A nanobody for the Stabilization protein of Hyphomicrobiales

On the helical face of the Stabilization protein from Hyphomicrobiales, one glutamate stands out: a negative charge beside small residues, with greasy patches further along. The binder is a nanobody, a single antibody domain that reaches its target mainly through three loops, CDR1 to CDR3. Every binding effect described here is a prediction read from modelled structures, not a measurement, and whether any design really binds is unknown.

Target sequence: MRLRYQKRALKPIETALTFVAHRSPQGAAHIEASLSAAIGLISRHPHCGRKTPIPGVRRFYLTPYPYFFNYFAGEEEIVVQRFRHAARKPLSFEAR
Starting nanobody: EVQLVESGGGLVQAGGSLRLSCVASGISFLSKFMAWYRQPPGNERDWVATIINERTFYADSVKGRFTVSRDNAKNTLYLQMNSLEPEDTATYYCWDLLRNIWGQGTLVTVSS

This is the structural model for those sequences.
Amino acid sequence: MRLRYQKRALKPIETALTFVAHRSPQGAAHIEASLSAAIGLISRHPHCGRKTPIPGVRRFYLTPYPYFFNYFAGEEEIVVQRFRHAARKPLSFEAR
Amino acid sequence: EVQLVESGGGLVQAGGSLRLSCVASGISFLSKFMAWYRQPPGNERDWVATIINERTFYADSVKGRFTVSRDNAKNTLYLQMNSLEPEDTATYYCWDLLRNIWGQGTLVTVSS
Repeated sequence: MRLRYQKRALKPIETALTFVAHRSPQGAAHIEASLSAAIGLISRHPHCGRKTPIPGVRRFYLTPYPYFFNYFAGEEEIVVQRFRHAARKPLSFEAR
Repeated sequence: EVQLVESGGGLVQAGGSLRLSCVASGISFLSKFMAWYRQPPGNERDWVATIINERTFYADSVKGRFTVSRDNAKNTLYLQMNSLEPEDTATYYCWDLLRNIWGQGTLVTVSS
């Protein structure tokens, strides 16, 4: 199972980690580890995330941290599409 | 195929210094998101430091003593370790966060 990140996911990950690290380096490291664990989990269990209205696209929450990401669970690859702070307003339909 | 190989470990007395290297192959440049972890004997792997682009941050236990840097021309990540203490004894690993790829590790032993 191949793992890929869309460009739209990479910048928010960098922004979130840099923001948290400025306040709490250890907190950022915990989120890094949580993201890695989540990727490992969805690689073994592609459908463990919550369903979204978009076919094949699921959402994974990085509990207890206030972040989630959307991913496409394809036959041969997992594509991380969107990474966001959970307390933000939902993106508009066009902001996929 | 991307591979990470650490080197530079060895035996050093307390107060000494070592510089670890992590060379990436199979790519033309290092990932923006790289980290160092260490696993003390008989313990779990602990976070040491992270570099994101040009920004670095460190675990409290190594802050001020360890410095992460990179040389993109050589596809190499470095960990400069100064004022080493016996508690720094561990196998040190580099990690490509986005690719979730670990090196095989290099052993650092700090004697009292």

Residues are numbered sequentially along each chain, not by an antibody scheme. The glutamate is target Glu32. In the starting model, binder Thr50 hydrogen-bonds to it, while Trp95 and Leu97 lie against it. Binder Phe33 and Ile52 cover target Glu14 and Leu17, and Phe57 sits among Ala21, Pro25 and Ala28. Trp47, from the framework, covers Pro25, Gln26 and Ala29. Leu98 rests on Tyr5, on a target strand, and Asn100 hydrogen-bonds to Ser36. The starting design is the first parent. Each round tests substitutions on the current parent, and only a predicted improvement replaces it.

1. I was wondering whether you might tell me if the Phe29→Ser/Asn53→Tyr change makes this nanobody a weaker predicted binder. In the parent, Phe29 in CDR1 has no steady contact with the target, while Asn53 in CDR2 hydrogen-bonds to target Glu14.
Result: Not weaker; stronger, by the prediction, and both substitutions carry forward. Ser29 still touches nothing steadily. Tyr53 gives up the hydrogen bond but lies against Glu14, perhaps helped by its broader aromatic surface. The round cannot say how the gain divides between them.

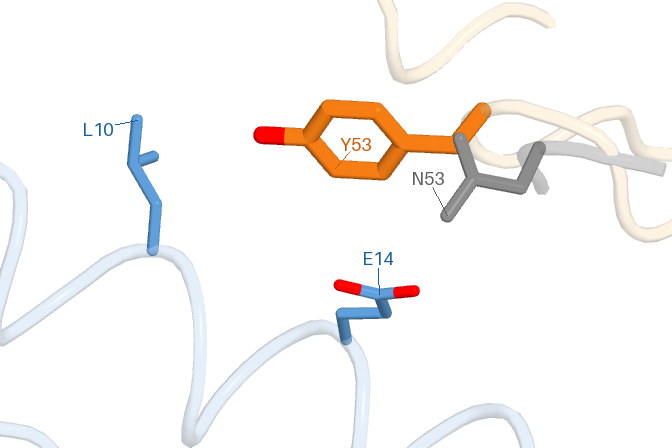
Asn53→Tyr in close-up, with the old side chain gray, the new one orange, and target Leu10 and Glu14 blue. In every panel, a dashed line is a polar contact in that particular model; a bond that most other predictions lack is treated as absent in the text.

2. Would Arg55→Asn/Leu97→Ser likely compromise the predicted hold on the target? Arg55, in CDR2, rests on target Thr18. Leu97, in CDR3, lies against Glu32.
Result: Unlikely; the hold is predicted to tighten, and this double variant becomes the parent. Asn55 keeps the Thr18 contact. Ser97 hydrogen-bonds to Glu32, and its backbone bonds to Ser36, although Thr50 loses its contacts with Glu32. A small polar residue probably suits a charged glutamate better than a greasy one does, but the two substitutions were not separated.

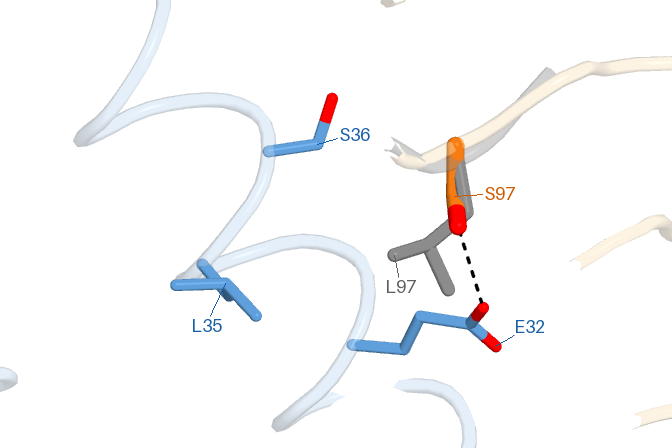
Leu97→Ser in close-up, with target Glu32, Leu35 and Ser36.

3. I hope you don't mind my asking, but does Phe33→Tyr/Phe57→Leu reduce how well the nanobody is predicted to hold on? Phe33, in CDR1, covers target Ile13, Glu14 and Leu17. Phe57, in CDR2, covers Ala21, Pro25 and Ala28.
Result: Yes, the predicted hold is greatly reduced, and the parent stays. The model no longer places the binder reliably, so there are no new contacts to interpret. Tyrosine brings a polar hydroxyl to a largely greasy patch, and leucine gives up an aromatic ring; either could plausibly hurt.

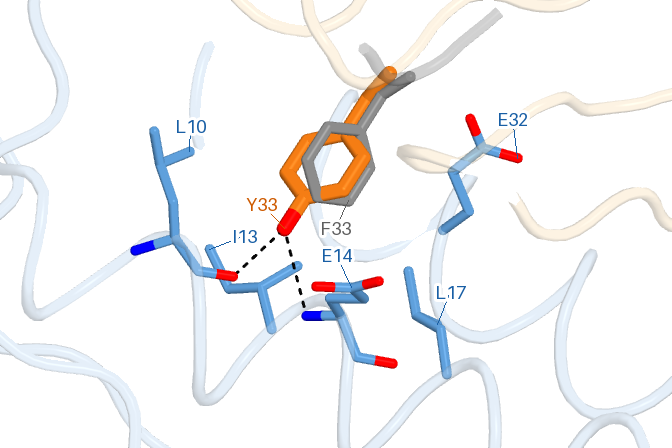
Phe33→Tyr in close-up, with target Leu10, Ile13, Glu14, Leu17 and Glu32.

4. Is the Tyr58→Gly/Leu98→Ile variant predicted to strengthen or weaken binding? Tyr58, at the end of CDR2, only grazes target Pro25. Leu98, in CDR3, covers Tyr5 and forms a backbone hydrogen bond to it.
Result: Predicted to weaken it, and by a wide margin; the parent is kept. Gly58 still grazes Pro25 and Ile98 still covers Tyr5, but the backbone bonds from positions 98 and 97 disappear. Glycine's extra flexibility may contribute, though the contacts alone do not settle the cause.

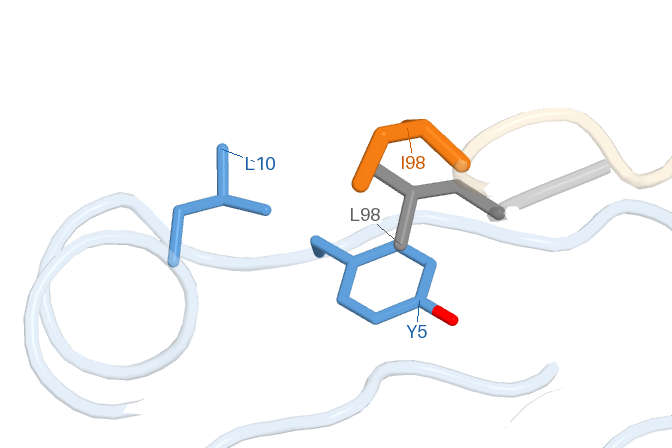
Leu98→Ile in close-up, with target Tyr5 and Leu10.

5. Would the Leu98→Val/Asn100→Leu variant be preferred over the parent for engaging the target, as far as the model can tell? Leu98 has its contact and backbone bond with target Tyr5, and Asn100, also in CDR3, hydrogen-bonds to Ser36.
Result: No, the parent is predicted to bind far better, and it remains in place. The variant has no trustworthy placement on the target. Leucine at 100 cannot make a side-chain hydrogen bond to Ser36, which is one likely part of the loss; the shorter Val98 may be another.

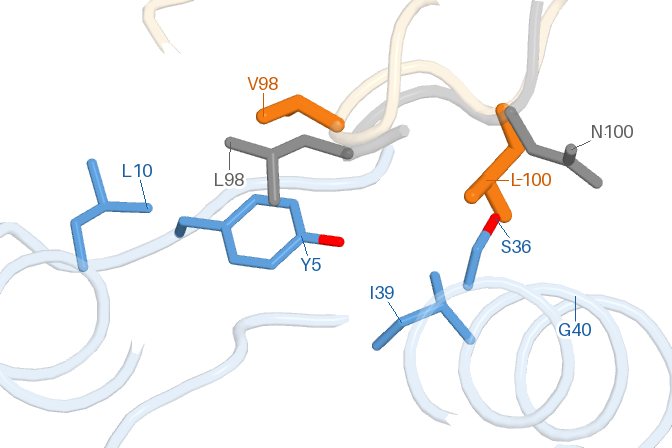
Leu98→Val and Asn100→Leu, with the variant laid onto the earlier design's pose, near target Tyr5, Leu10, Ser36, Ile39 and Gly40.

6. In the computational model, does Asn55→His/Ser97→Tyr tighten or loosen the complex? Asn55 rests on target Thr18. Ser97 hydrogen-bonds to Glu32, and its backbone bonds to Ser36.
Result: It loosens the modelled complex severely, so the parent is unchanged. No dependable arrangement emerges. Tyrosine is much bulkier than serine and may not fit where Ser97 sits close to the helix, but His55 changed at the same time and shares the doubt.

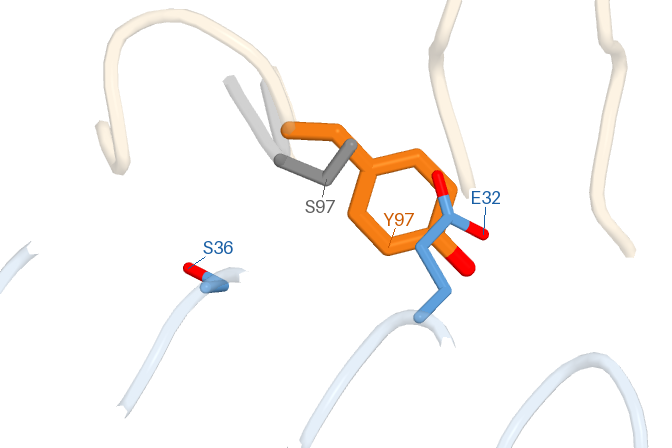
Ser97→Tyr, with the variant laid onto the earlier design's pose, near target Glu32 and Ser36.

7. Could you tell me whether Leu98→Arg/Asn100→Gln makes this a weaker predicted binder? Leu98 again covers target Tyr5, and Asn100 bonds to Ser36.
Result: Yes, a much weaker one by prediction; the parent carries on. The nanobody settles in a different pose, with Arg98 only brushing Ser36 and Gln100 against Ala33. Swapping a greasy side chain for a charged one probably undermines the footing on Tyr5, though Gln100 may also play a part.

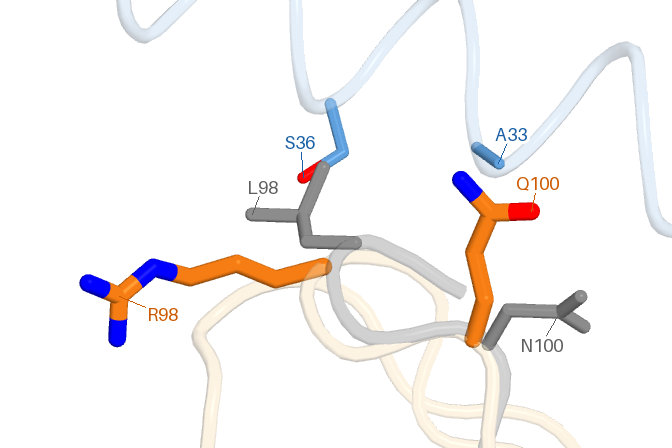
Leu98→Arg and Asn100→Gln, with the old binder laid onto the new pose, near target Ala33 and Ser36.

8. Would Tyr53→Arg/Ser97→Asp likely compromise the predicted hold? Tyr53 lies against target Glu14, and Ser97 is bonded to Glu32.
Result: Yes, it is predicted to compromise it badly, and the parent stands. The model finds no convincing pose. Asp97 would put a negative charge near the negative Glu32, and that repulsion is a reasonable suspect. Arg53 should at least suit Glu14 by charge, yet its own effect cannot be isolated.

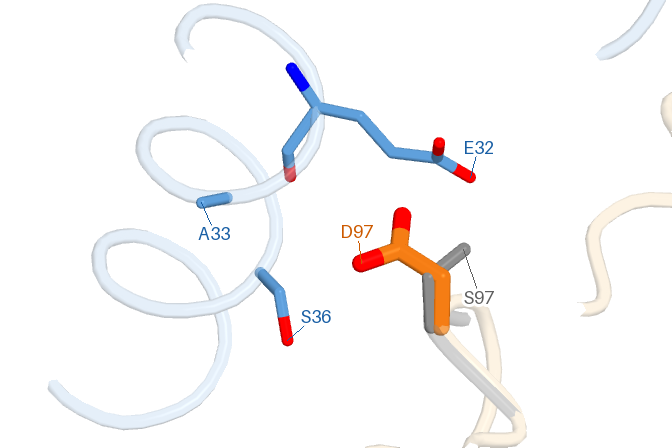
Ser97→Asp, with the variant laid onto the earlier design's pose, near target Glu32, Ala33 and Ser36.

9. Does Asn55→Leu/Phe57→Trp reduce how well the nanobody is predicted to hold on, if I may ask? Asn55 touches target Thr18, and Phe57 sits among Ala21, Pro25 and Ala28.
Result: Yes, the predicted hold drops sharply, and neither substitution is kept. Yet Leu55 still touches Thr18, and Trp57 keeps all of Phe57's neighbours while adding Leu17. The contacts do not explain this loss.

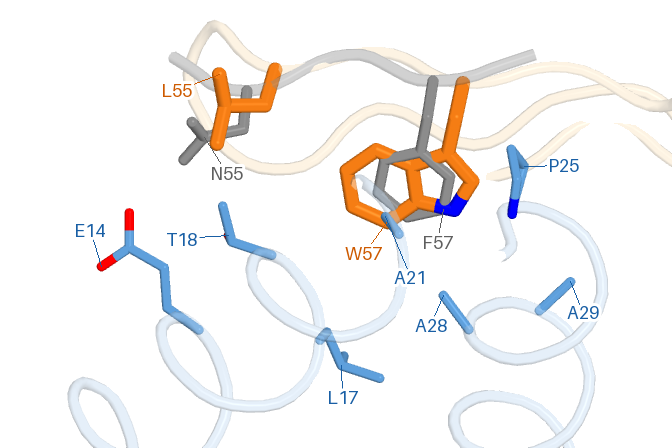
Asn55→Leu and Phe57→Trp in close-up, with target residues including Leu17, Thr18, Ala21, Pro25 and Ala28.

10. Is the Tyr53→Val/Leu98→Ile variant predicted to strengthen or weaken binding? Tyr53 lies against target Glu14. Leu98 has its contact and backbone bond with Tyr5.
Result: Predicted to weaken it, plainly though not drastically; the parent remains. Val53 still meets Glu14, and Ile98 keeps both interactions with Tyr5. Valine offers less surface than tyrosine, which may matter, but the listed contacts hardly change and the two effects stay entangled.

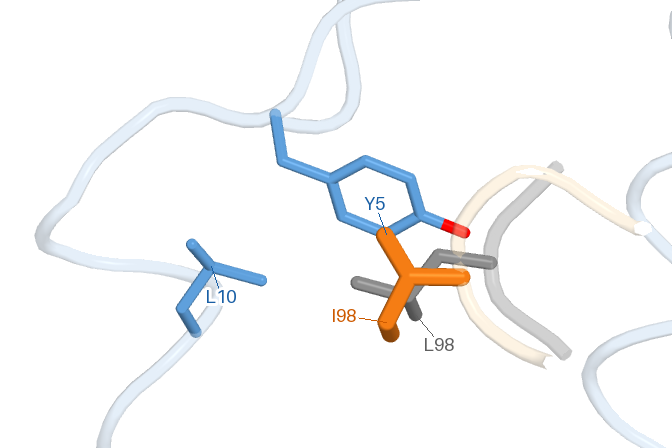
Leu98→Ile in close-up, with target Tyr5 and Leu10.

11. Would the Ile52→Tyr/Phe57→Pro variant be preferred over the parent in the predictions? Ile52, in CDR2, covers target Glu14 and Leu17, while Phe57 fills the patch of Ala21, Pro25 and Ala28.
Result: No, the parent is predicted to bind far better and is retained. The variant's placement is too uncertain to read contacts from. Proline lacks the aromatic ring that covers this patch, a plausible cause, while the larger Tyr52 may add to the trouble.

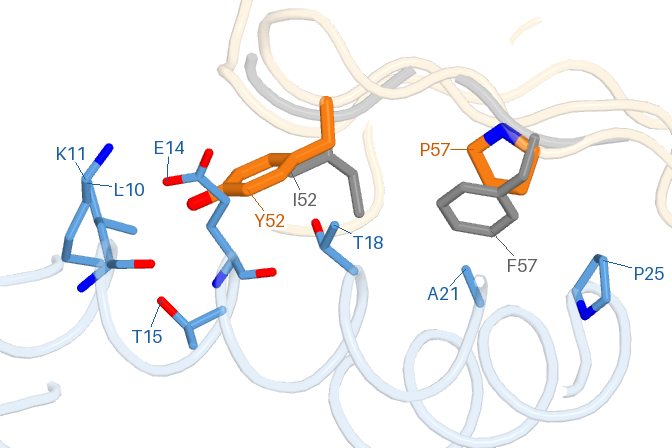
Ile52→Tyr and Phe57→Pro, with the variant laid onto the earlier design's pose, near target residues including Glu14, Thr18, Ala21 and Pro25.

12. In the model, does Ser28→Thr/Trp95→Leu tighten or loosen the complex? Ser28, in CDR1, has no steady contact. Trp95, in CDR3, lies against target Glu32, Ala33 and Ser36.
Result: It tightens the modelled complex, and the double variant becomes the new parent. Thr28 still touches nothing steadily, and Leu95 merely brushes Ser36. Thr50, however, regains its hydrogen bond and contact with Glu32, and Asn100 now also reaches Gly40. The smaller leucine may leave more room for these neighbours, although Thr28 cannot be excluded as a contributor.

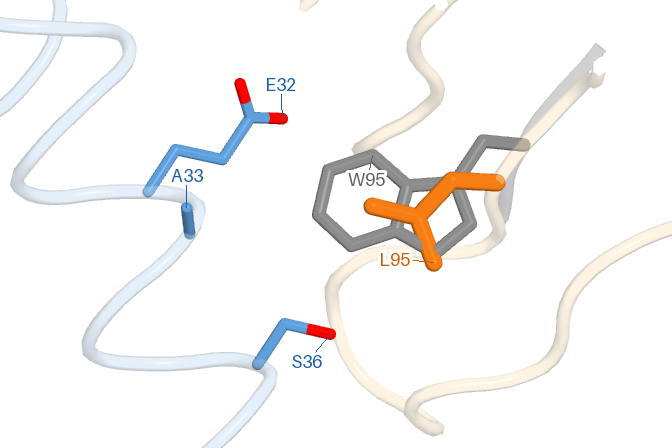
Trp95→Leu in close-up, with target Glu32, Ala33 and Ser36.

13. Might Ile52→Leu/Ser97→Arg make this a weaker predicted binder? Ile52 covers target Glu14 and Leu17, and Ser97 bonds to Glu32 and, through its backbone, to Ser36.
Result: Yes, far weaker by prediction, so the parent does not change. Arg97 does form a salt bridge with Glu32, and Leu52 meets Ile13 and Glu14. But the pose shifts: Trp47 loses Pro25 and Gln26, and Phe33 loses Glu14. The bulk of arginine may force that shift, in which case a favourable charge pair does not repay its cost.

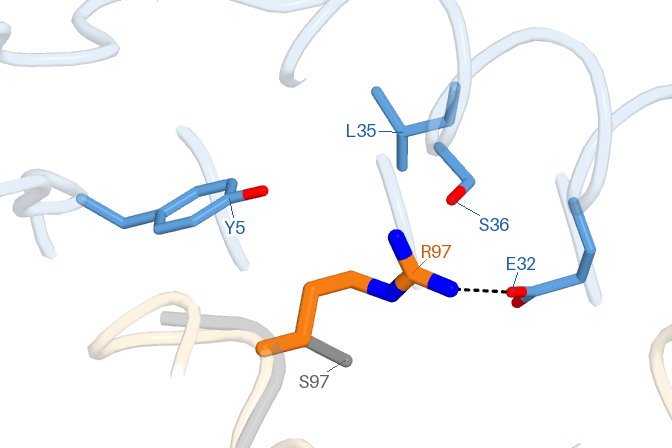
Ser97→Arg, with the old binder laid onto the new pose, near target Tyr5, Glu32, Leu35 and Ser36.

14. Would Tyr58→Phe/Ser97→Ala likely compromise the predicted hold? Tyr58 just grazes target Pro25; Ser97 has its side-chain bond to Glu32 and backbone bond to Ser36.
Result: Unlikely; the predicted hold stays about the same, and the parent is kept. Phe58 still grazes Pro25. Ala97 loses the side-chain bond but keeps its place against Glu32 and its backbone bond. Being small may therefore matter more at 97 than being polar.

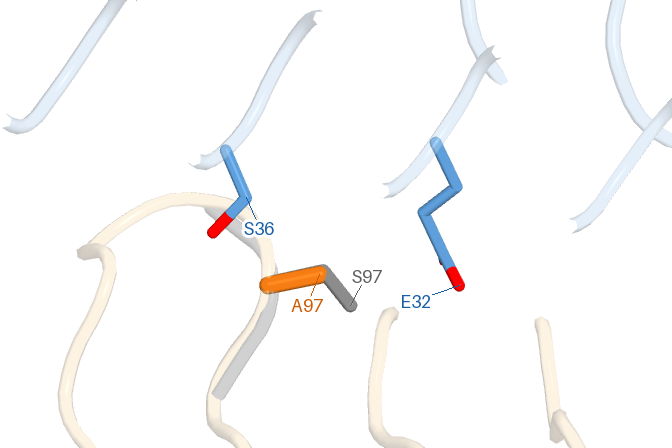
Ser97→Ala in close-up, with target Glu32 and Ser36.

15. Does Thr50→Ser/Leu98→Gly reduce how well the nanobody is predicted to hold? Thr50, in CDR2, bonds to and rests on target Glu32, and Leu98 covers Tyr5.
Result: Yes, the predicted hold is much reduced, and the parent stays. Ser50 keeps the hydrogen bond to Glu32, but the pose differs and Gly98 only skims Ser36. Glycine has no side chain to cover Tyr5, the likeliest source of the loss.

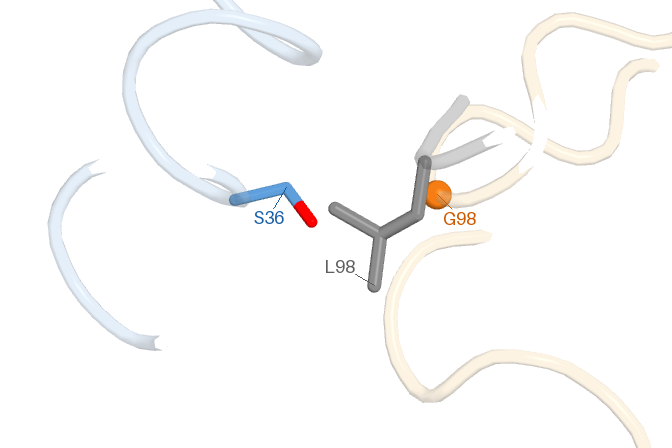
Leu98→Gly, with the old binder laid onto the new pose, near target Ser36.

16. Is the Leu95→His/Asp96→Glu variant predicted to strengthen or weaken binding? Both CDR3 residues barely reach target Ser36 in the parent.
Result: Neither; predicted binding stays about the same, and the parent is not replaced. His95 still only brushes Ser36, and Glu96 has no steady contact. Nearby, Asn100 switches its hydrogen bond to the backbone of Ser36 and leaves Gly40, while Thr50 no longer rests on Glu32. Residues that touch so little probably have little to lose.

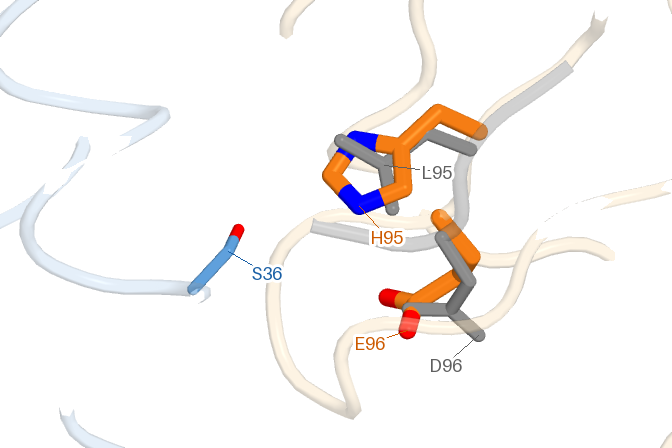
Leu95→His and Asp96→Glu in close-up, with target Ser36.

17. Would the Tyr53→His/Leu98→Ala variant be the model's choice over the parent? Tyr53 lies against target Glu14, and Leu98 against Tyr5.
Result: No, the parent is predicted to bind far better and keeps its place. The binder adopts another pose, in which His53 meets Leu3 and Ala98 barely reaches Ser36. Alanine is probably too small to replace leucine's cover of Tyr5, though His53 may share the blame.

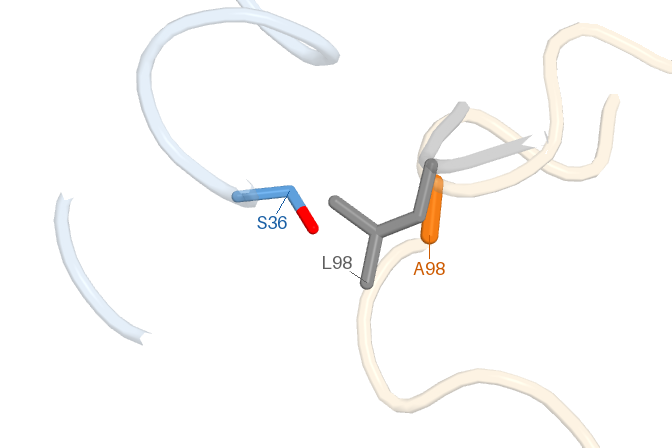
Leu98→Ala, with the old binder laid onto the new pose, near target Ser36.

18. Does Phe57→Trp/Asn100→Asp tighten or loosen the modelled complex? Phe57 covers target Ala21, Pro25 and Ala28. Asn100 bonds to Ser36 and also touches Gly40.
Result: Neither; the predicted strength is about the same, and the parent stands. Trp57 keeps its neighbours and adds Leu17 and Thr18, Asp100 preserves Asn100's contacts, and Leu98 gains Leu10. Ser97 loses its backbone bond to Ser36. Gains and losses may simply offset one another.

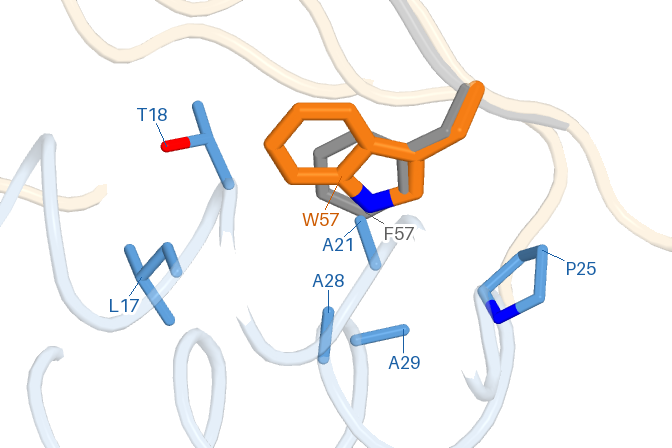
Phe57→Trp in close-up, with target residues including Leu17, Thr18, Ala21, Pro25 and Ala28.

The best design overall is the parent set in round 12. It carries Ser28→Thr, Phe29→Ser, Asn53→Tyr, Arg55→Asn, Trp95→Leu and Leu97→Ser, and is predicted to bind far better than the starting nanobody.

Best design: EVQLVESGGGLVQAGGSLRLSCVASGITSLSKFMAWYRQPPGNERDWVATIIYENTFYADSVKGRFTVSRDNAKNTLYLQMNSLEPEDTATYYCLDSLRNIWGQGTLVTVSS

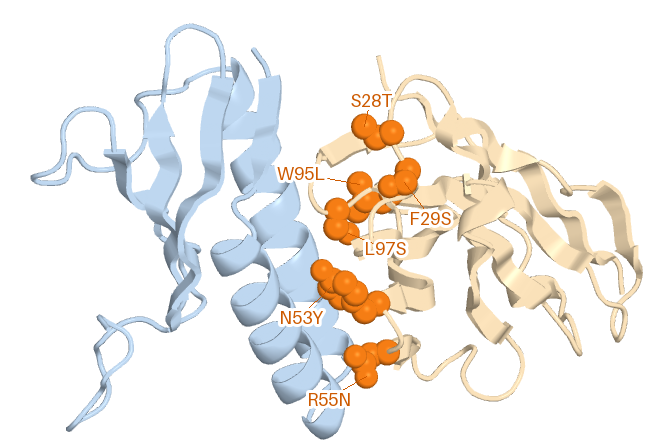
The whole final complex, with the target pale blue, the binder pale orange, and the side chains that differ from the start shown as orange spheres.

What does this target want from a binder? The predictions favor a greasy, well-filled CDR1 and CDR2 surface: Phe33 and Ile52 over Ile13, Glu14 and Leu17, and an aromatic residue at 57 over Ala21, Pro25 and Ala28. Tryptophan at 57 holds level in round 18, so the poor result of round 9 may owe more to Leu55, although the parent and the partner substitution differ. Asn55 is the safer choice there. Tyr53 looks best against Glu14; valine, arginine and histidine all appear in weaker variants, but never alone. Trp47 was never varied, so its contacts are its only evidence.

Around Glu32, the predictions favor Thr50 with a small residue at 97. Serine and alanine serve about equally, while tyrosine, aspartate and arginine all come with large losses. Position 98 favors leucine over Tyr5: every replacement accompanies a weaker prediction, even the closely related isoleucine, though always with a second substitution. Position 100 favors a compact polar side chain near Ser36, with asparagine and aspartate similar and leucine and glutamine in much weaker variants. Position 95 need not be large.

The things to avoid, then, are bulk or negative charge at 97, a charged or shrunken side chain at 98, and loss of the aromatic ring at 57. A single attractive contact is not enough either: the predictions favor one that leaves the rest of the pose undisturbed.